Minibinder design against a DUF6686 family protein

The target was a DUF6686 family protein from an uncultured Roseivirga species. Its site combined a largely hydrophobic helical face, flanked by lysines, with an exposed strand edge.

Target sequence: MGDLHQLTILAESNSLQISKCSCCSRYNLNYRNLFVDFSKKEFRLFQKMLESLKPLNYTVSHPEGFKAVIGNAKSNYHMAFTATEVQHILIKINQALILESAFDLLSGNDSQL

Starting minibinder, 92 residues: MLKVIKYTDKDGNERAKIKNENGKVVGVAVLLEDMVRLFFIDPDDPDPDDESLYMLIPYEKVGGKELTPENIKVLREFLGLDPNEPAEYEVV

Here is the predicted structure of the unmutated complex.
Amino acid sequence: MGDLHQLTILAESNSLQISKCSCCSRYNLNYRNLFVDFSKKEFRLFQKMLESLKPLNYTVSHPEGFKAVIGNAKSNYHMAFTATEVQHILIKINQALILESAFDLLSGNDSQL
Amino acid sequence: MLKVIKYTDKDGNERAKIKNENGKVVGVAVLLEDMVRLFFIDPDDPDPDDESLYMLIPYEKVGGKELTPENIKVLREFLGLDPNEPAEYEVV
Repeated sequence: MGDLHQLTILAESNSLQISKCSCCSRYNLNYRNLFVDFSKKEFRLFQKMLESLKPLNYTVSHPEGFKAVIGNAKSNYHMAFTATEVQHILIKINQALILESAFDLLSGNDSQL
Repeated sequence: MLKVIKYTDKDGNERAKIKNENGKVVGVAVLLEDMVRLFFIDPDDPDPDDESLYMLIPYEKVGGKELTPENIKVLREFLGLDPNEPAEYEVV
């Protein structure tokens, strides 16, 4: 039994997985080519930003359609999403947060262990 | 009423800081050579200068490489703000 980290899958689909590491409490988003980890604060900021996107925000033409381009000032990479991709990610983020809350309740319902 | 503070950063880039009615920063626009970098700021974040996540927006979608009231109205829409809400402007 040599597992130093345990990942709890909070939401998934064919192309997307959201998990949480039990030891460091960081969230992992694995979506297509994207593998990003977040603190809880960063995860909620990412969620809020995606929720704020409207059709006008998809400003960059791409073979897959128009994309919203999102960056982080502390890095030099960018993420680019179509509206369909954003909707998919948001659905899964919401499912992940709901399941996490359910796990927290079940842990609290184990009174005294 | 929103407040918009226009200024120039140390690198010579024009900026607009957008504040909500409570005086909290909700967005920062940075005019770069080819595009606008529009930061999305959580007003409840105690360190708003951390400048975390941003959208890249081509100038053709904003109206030009200027922080006019008309162009800032478009940038406010990109942030999900009401473009018809009154705004006060200050240049620093």

All structures and changes in binding came from a computational assessment of predicted interfaces, and none was measured. Each round mutated the parent sequence, meaning the best binder so far, and mutations were carried forward only where stated.

1. Leucine 53 was changed to glutamine, tyrosine 54 to valine and proline 58 to valine. Binder Leu53 had rested against target Leu45, Phe46, Met49 and Asn72, Tyr54 had hydrogen-bonded to the target's Gly71 backbone and His78, and Pro58 had grazed target Thr59 and Val60. Predicted binding was much weaker. No reliable pose emerged, plausibly because hydrophobic packing and the tyrosine ring were lost together.

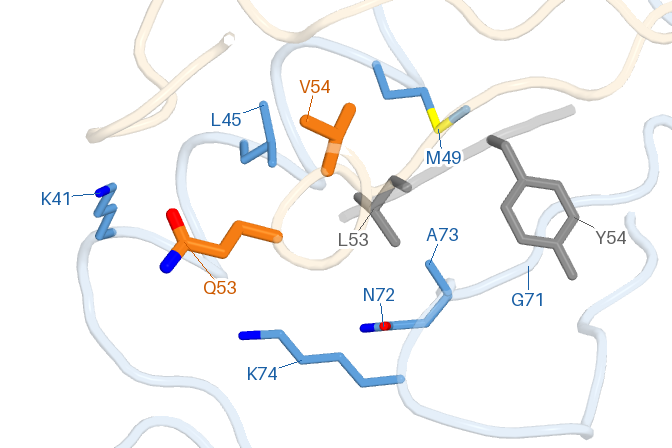
Tyrosine 54 to valine and leucine 53 to glutamine, overlaid on the parent's pose near target Leu45, Met49 and Gly71, with old side chains gray, new ones orange and target residues blue. The close-ups each come from a single predicted structure, whose polar contacts are dashed; only those that persist from model to model count as bonds in the text.

2. Leucine 53 went to phenylalanine and asparagine 71 to aspartate. The leucine had filled the target's hydrophobic patch, while the asparagine had no steady contact. Predicted affinity was lower. The binder could not be placed with confidence, and the larger ring may have fitted the patch poorly.

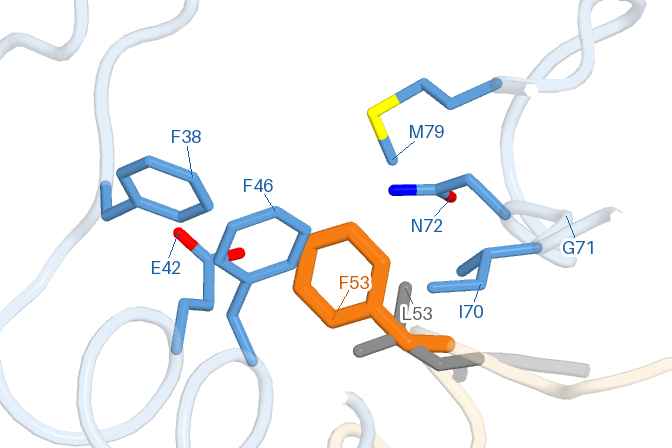
Leucine 53 to phenylalanine, near target Phe38, Phe46 and Ile70.

3. Two loop mutations were paired, aspartate 45 to alanine and glutamate 51 to leucine. The aspartate had formed a salt bridge with target Lys41, and the glutamate had brushed target Ala73. The predicted effect was strongly negative. The pose was uncertain, but removing negative charge near the target's lysines was a possible cause.

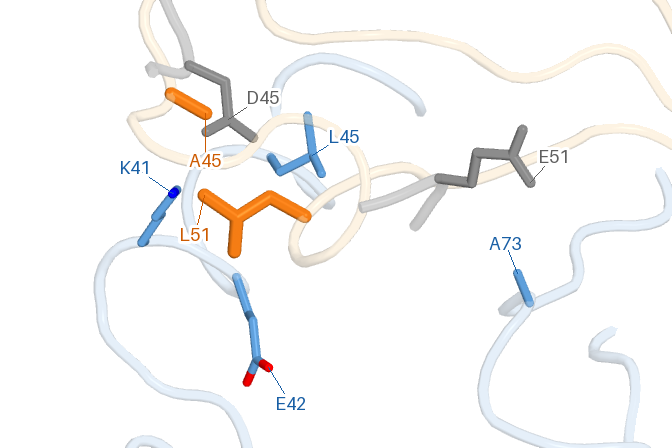
Glutamate 51 to leucine and aspartate 45 to alanine, overlaid near target Lys41 and Ala73.

4. This round changed aspartate 45 to phenylalanine, tyrosine 54 to arginine and proline 58 to phenylalanine. On the target, these had respectively bridged to Lys41, covered Gly71 to Ala73 and His78, and skimmed Thr59 and Val60. The set was predicted to weaken binding greatly. No dependable complex resulted, perhaps because both an acid and the tyrosine's packing were gone.

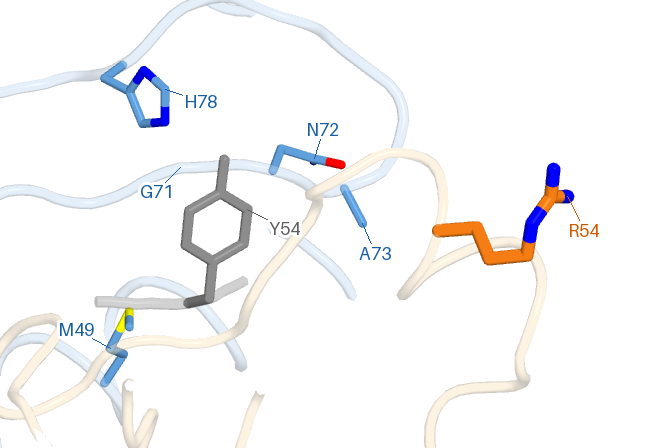
Tyrosine 54 to arginine, overlaid near target Gly71, Ala73 and His78.

5. Leucine 53 was mutated to lysine and phenylalanine 78 to methionine. The leucine had occupied the hydrophobic patch, and the phenylalanine, on the binder's helix, had lain against target Leu56, Asn57 and Thr59. Predicted affinity was much lower. The contacts were unresolved, although burying a charge among nonpolar side chains would probably have been costly.

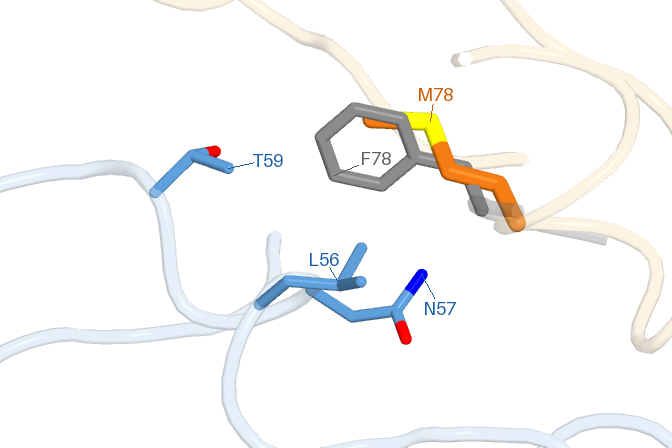
Phenylalanine 78 to methionine, overlaid near target Leu56, Asn57 and Thr59.

6. The mutations were lysine 3 to arginine, asparagine 20 to aspartate and valine 30 to aspartate, all at positions without steady target contact. Predicted binding was about unchanged. The new residues also stayed off the target. Elsewhere, losses such as binder Asp45's salt bridge may have been offset by gains such as binder Met55 meeting target Met49.

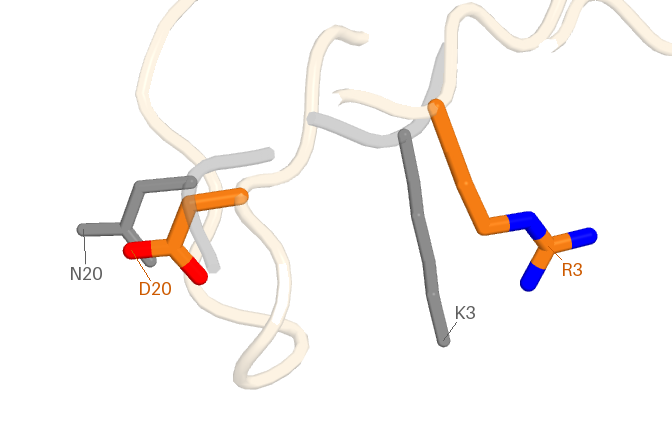
Lysine 3 to arginine and asparagine 20 to aspartate, overlaid with no target residue close enough to draw.

7. Isoleucine 41 went to lysine and glutamate 51 to tyrosine. The first had no steady target contact, and the second had only grazed target Ala73. The predicted effect was negative. No trustworthy pose was obtained, and the sparse original contacts did not explain the result.

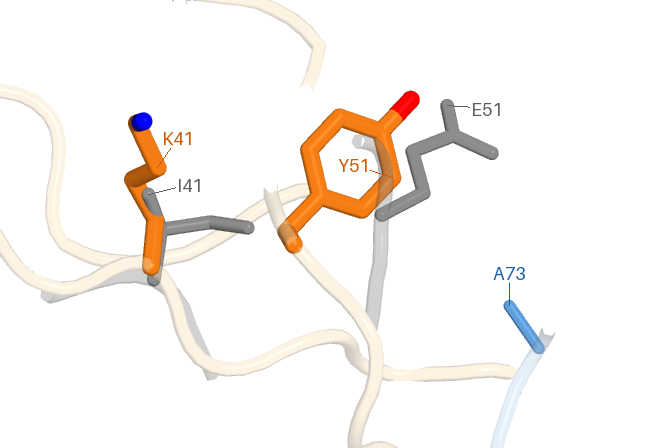
Glutamate 51 to tyrosine and isoleucine 41 to lysine, with target Ala73.

8. Glutamate 51 was changed to threonine and lysine 61 to leucine. The glutamate had brushed target Ala73, and the lysine had leaned on target Thr59. Predicted binding was weaker. Binder Thr51 kept the light contact, while Leu61 met target Leu56 and Asn57. It may have competed with binder Phe78, which lost its packing with the former and its backbone hydrogen bond to the latter. Binder Asp42 also lost its salt bridge to target Lys48.

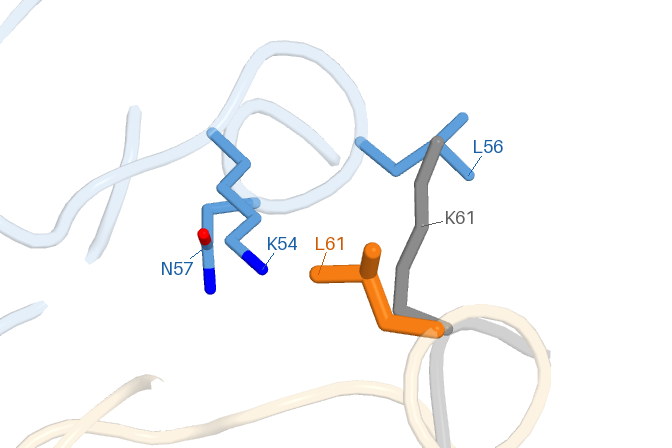
Lysine 61 to leucine, overlaid near target Lys54, Leu56 and Asn57.

9. Leucine 53 to tyrosine was combined with phenylalanine 78 to arginine and glycine 80 to tryptophan. The first two had packed around target Phe46 and Leu56 respectively, and the glycine had just reached target Lys54. Predicted affinity was lower. Placement was uncertain, and polar groups at two hydrophobic contacts may have been responsible.

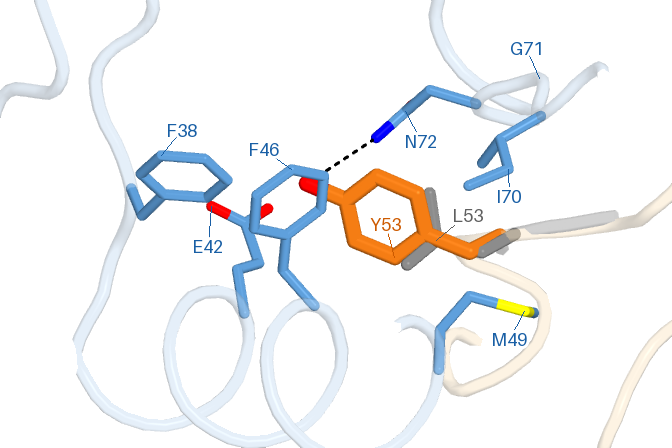
Leucine 53 to tyrosine, near target Phe46, Met49 and Ile70.

10. Phenylalanine 39 went to asparagine and leucine 79 to methionine. The ring had rested on target Ala73, and the leucine had skimmed target Ser52. The pair was predicted to weaken binding sharply. No reliable pose remained, possibly because replacing a strand aromatic disturbed the binder's fold as well as that contact.

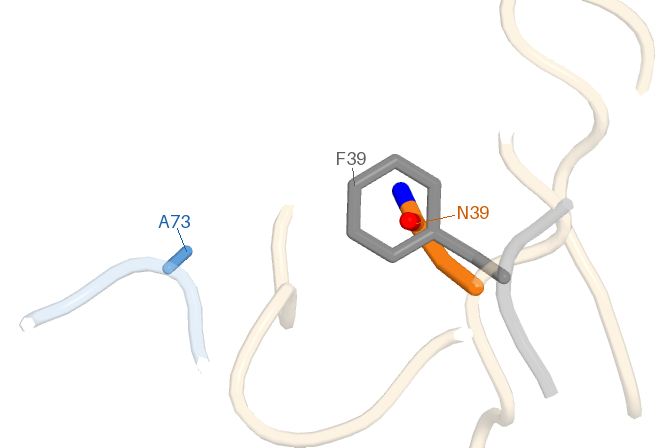
Phenylalanine 39 to asparagine, beside target Ala73.

11. This round changed aspartate 45 to glutamate, leucine 53 to threonine and isoleucine 57 to glutamine. These had respectively bridged to target Lys41, filled the hydrophobic patch and grazed target Thr59. Predicted binding was much weaker. The new contacts could not be assigned, but threonine was probably too short and polar for the patch.

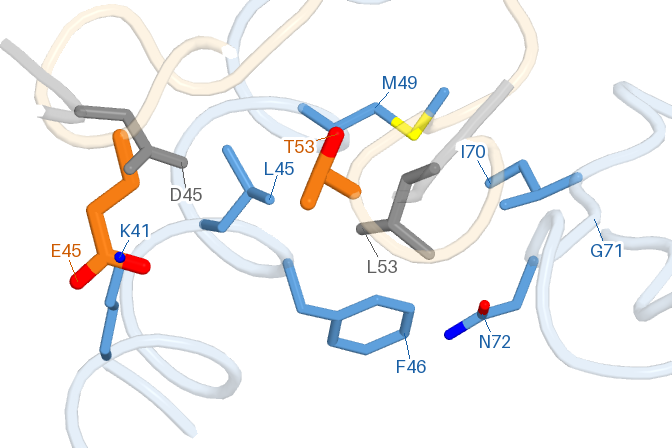
Leucine 53 to threonine and aspartate 45 to glutamate, overlaid near target Lys41, Phe46 and Met49.

12. Serine 52 was mutated to glutamate and phenylalanine 78 to methionine. The serine had shared a backbone hydrogen bond with target Ala73, and the phenylalanine had contacted target Leu56, Asn57 and Thr59. Predicted affinity was much higher, and this variant became the parent sequence. Binder Glu52 kept the backbone bond and added a salt bridge to target Lys74, despite lying near the like-charged target Glu42. Binder Met78 still packed against target Leu56 and hydrogen-bonded to Asn57, and binder Met55 gained contact with target Met49. The new charge pair, the more flexible methionine or both may have helped.

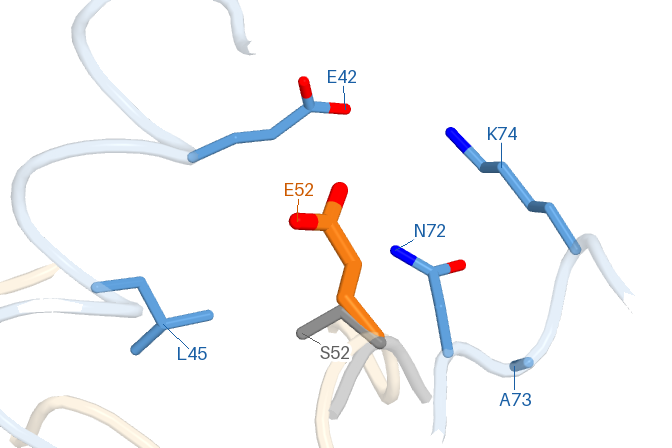
Serine 52 to glutamate, near target Glu42, Ala73 and Lys74.

13. Leucine 53 went to tryptophan and glutamate 77 to serine. In the new parent sequence, the leucine had touched target Leu45, Phe46, Met49 and Ile70, and the glutamate target Leu56. The predicted effect was strongly negative. Binder Trp53 additionally reached target Gly71, Asn72 and Met79, while Ser77 only brushed target Leu56. Binder Phe40 lost target Leu45 and Lys48, and binder Asp45 lost its salt bridge, suggesting that the bulky ring displaced neighboring contacts.

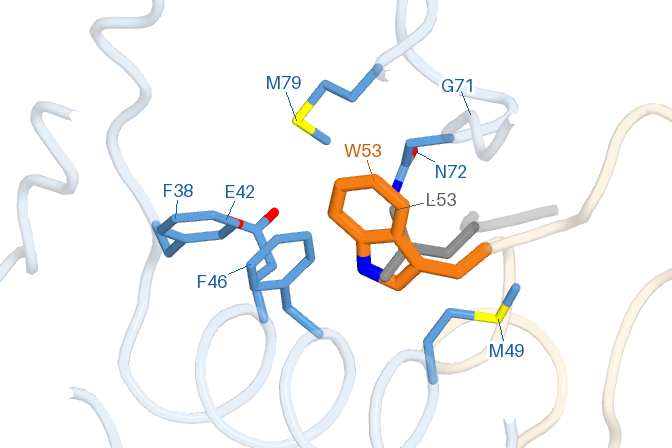
Leucine 53 to tryptophan, near target Phe46, Met49 and Met79.

14. Leucine 53 to phenylalanine was paired with leucine 56 to lysine. The first had sat in the hydrophobic patch, and the second against target Val69 and His78, with a backbone bond to Val69. Predicted binding was weaker. Binder Lys56 kept those contacts, and Phe53 extended to target Phe38, Glu42 and Asn72. Despite some gains elsewhere, binder Phe39 and Phe40 lost packing, again suggesting crowding.

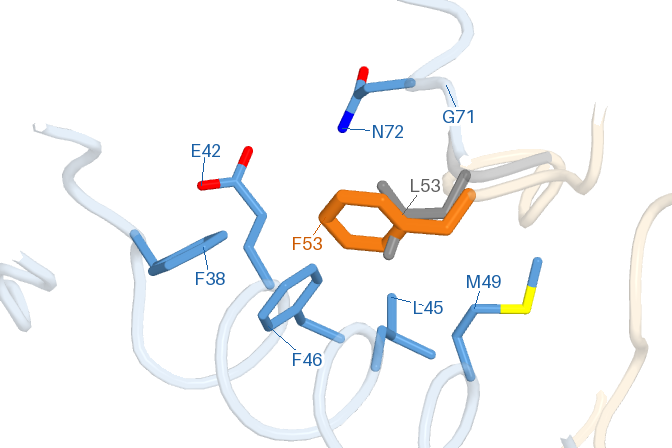
Leucine 53 to phenylalanine, near target Phe38, Glu42 and Phe46.

15. Aspartate 42 was changed to alanine and proline 58 to glutamate. The aspartate had formed a salt bridge with target Lys48, and the proline had rested on target Val60. Predicted affinity was far lower. The pose was unresolved, and both removing a charge pair and setting an acid beside valine could have contributed.

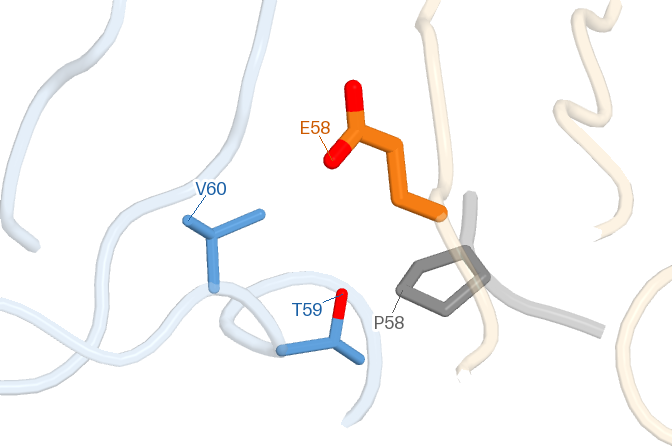
Proline 58 to glutamate, near target Thr59 and Val60.

16. The mutations were methionine 35 to asparagine, phenylalanine 39 to isoleucine and methionine 78 to phenylalanine. The first position had no steady contact, the second had touched target Ala73, and the third target Leu56 and Asn57. Together they were predicted to weaken binding greatly. No dependable pose emerged, and either interface substitution might have spoiled the fit.

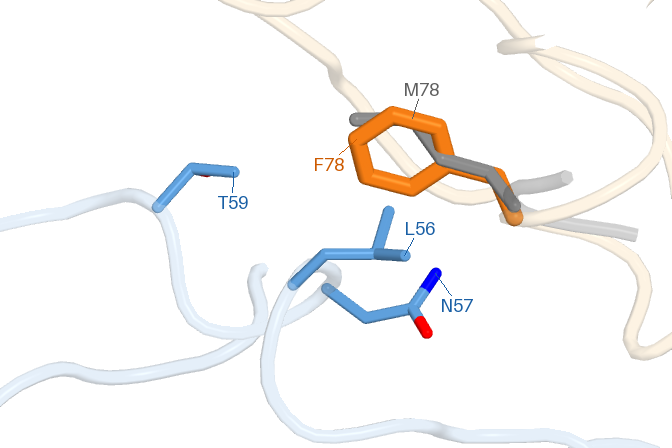
Methionine 78 to phenylalanine, near target Leu56, Asn57 and Thr59.

17. Leucine 53 went to glutamine, methionine 55 to tryptophan and isoleucine 57 to histidine. Along one binder strand, these had respectively filled the hydrophobic patch, met target Met49, Leu53 and Asn57, and grazed target Thr59. Predicted binding was much weaker. The binder could not be placed reliably, perhaps because this closely packed face tolerated the added polarity and bulk poorly.

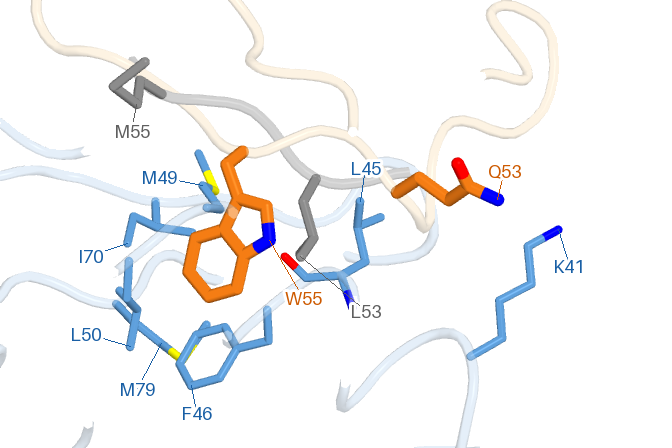
Methionine 55 to tryptophan and leucine 53 to glutamine, overlaid near target Phe46, Met49 and Ile70.

18. This round changed methionine 35 to alanine, isoleucine 41 to phenylalanine and aspartate 50 to glutamate. Only the aspartate had made a steady contact, a salt bridge to target Lys41. The predicted effect was positive, and all three mutations entered the parent sequence. Binder Phe41 lightly touched target Leu45, binder Ala35 and Glu50 had no steady contact, and binder Met55 lost target Leu53. These contacts did not readily explain the gain.

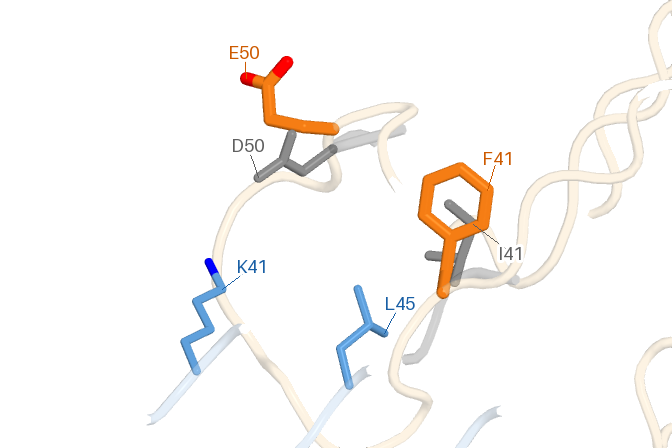
Aspartate 50 to glutamate and isoleucine 41 to phenylalanine, with target Lys41 and Leu45.

19. Glycine 23 was mutated to aspartate and methionine 78 to phenylalanine. The glycine had no steady contact, while the methionine had lain against target Leu56 and Asn57. Predicted affinity was much lower. Binder Asp23 stayed off the target, and Phe78 kept the old contacts and added target Thr59, so contacts alone gave no explanation. Methionine may have fitted better, or the binder's loop may have needed glycine's flexibility.

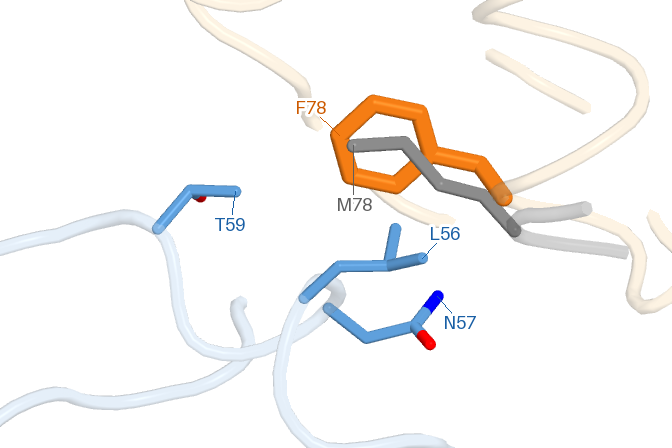
Methionine 78 to phenylalanine, beside target Leu56, Asn57 and Thr59.

The best design came from round 18 and carried methionine 35 to alanine, isoleucine 41 to phenylalanine, aspartate 50 to glutamate, serine 52 to glutamate and phenylalanine 78 to methionine. Its interface was modelled with confidence, and its predicted binding was much stronger than the starting design's.

Final sequence: MLKVIKYTDKDGNERAKIKNENGKVVGVAVLLEDAVRLFFFDPDDPDPDEEELYMLIPYEKVGGKELTPENIKVLREMLGLDPNEPAEYEVV

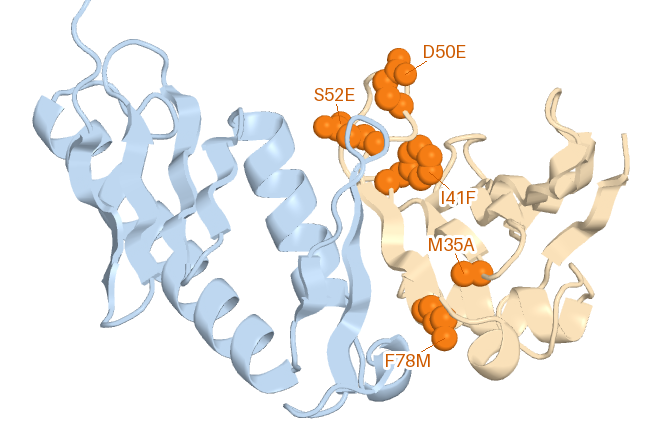
The final complex, with the target pale blue, the binder pale orange and side chains that differ from the start as orange spheres.

The predictions favored a binder that paired with the target's strand edge, with backbone bonds from binder positions 52, 54 and 56 to target Ala73, Gly71 and Val69. At binder position 53 they favored a medium-sized aliphatic side chain, leucine, against target Leu45, Phe46, Met49 and Ile70. Around it, the binder's aromatic Phe39, Phe40 and Tyr54 and nonpolar Met55, Leu56 and Pro58 supplied packing, with flexible Met78 against target Leu56. Acidic binder loops complemented the target's lysines: Asp42 and Asp44 met Lys48, and Asp45 and Asp47 met Lys41. Binder Glu52 also belonged to the favored design, although its bridge to target Lys74 was absent from the final model.

The predictions disfavored variants with polar, charged or aromatic residues at binder position 53, those replacing binder Phe39, Tyr54, Asp42 or Asp45, and those restoring binder Phe78. Because mutations always came in groups, each preference remained an inference, with leucine at position 53 the best supported.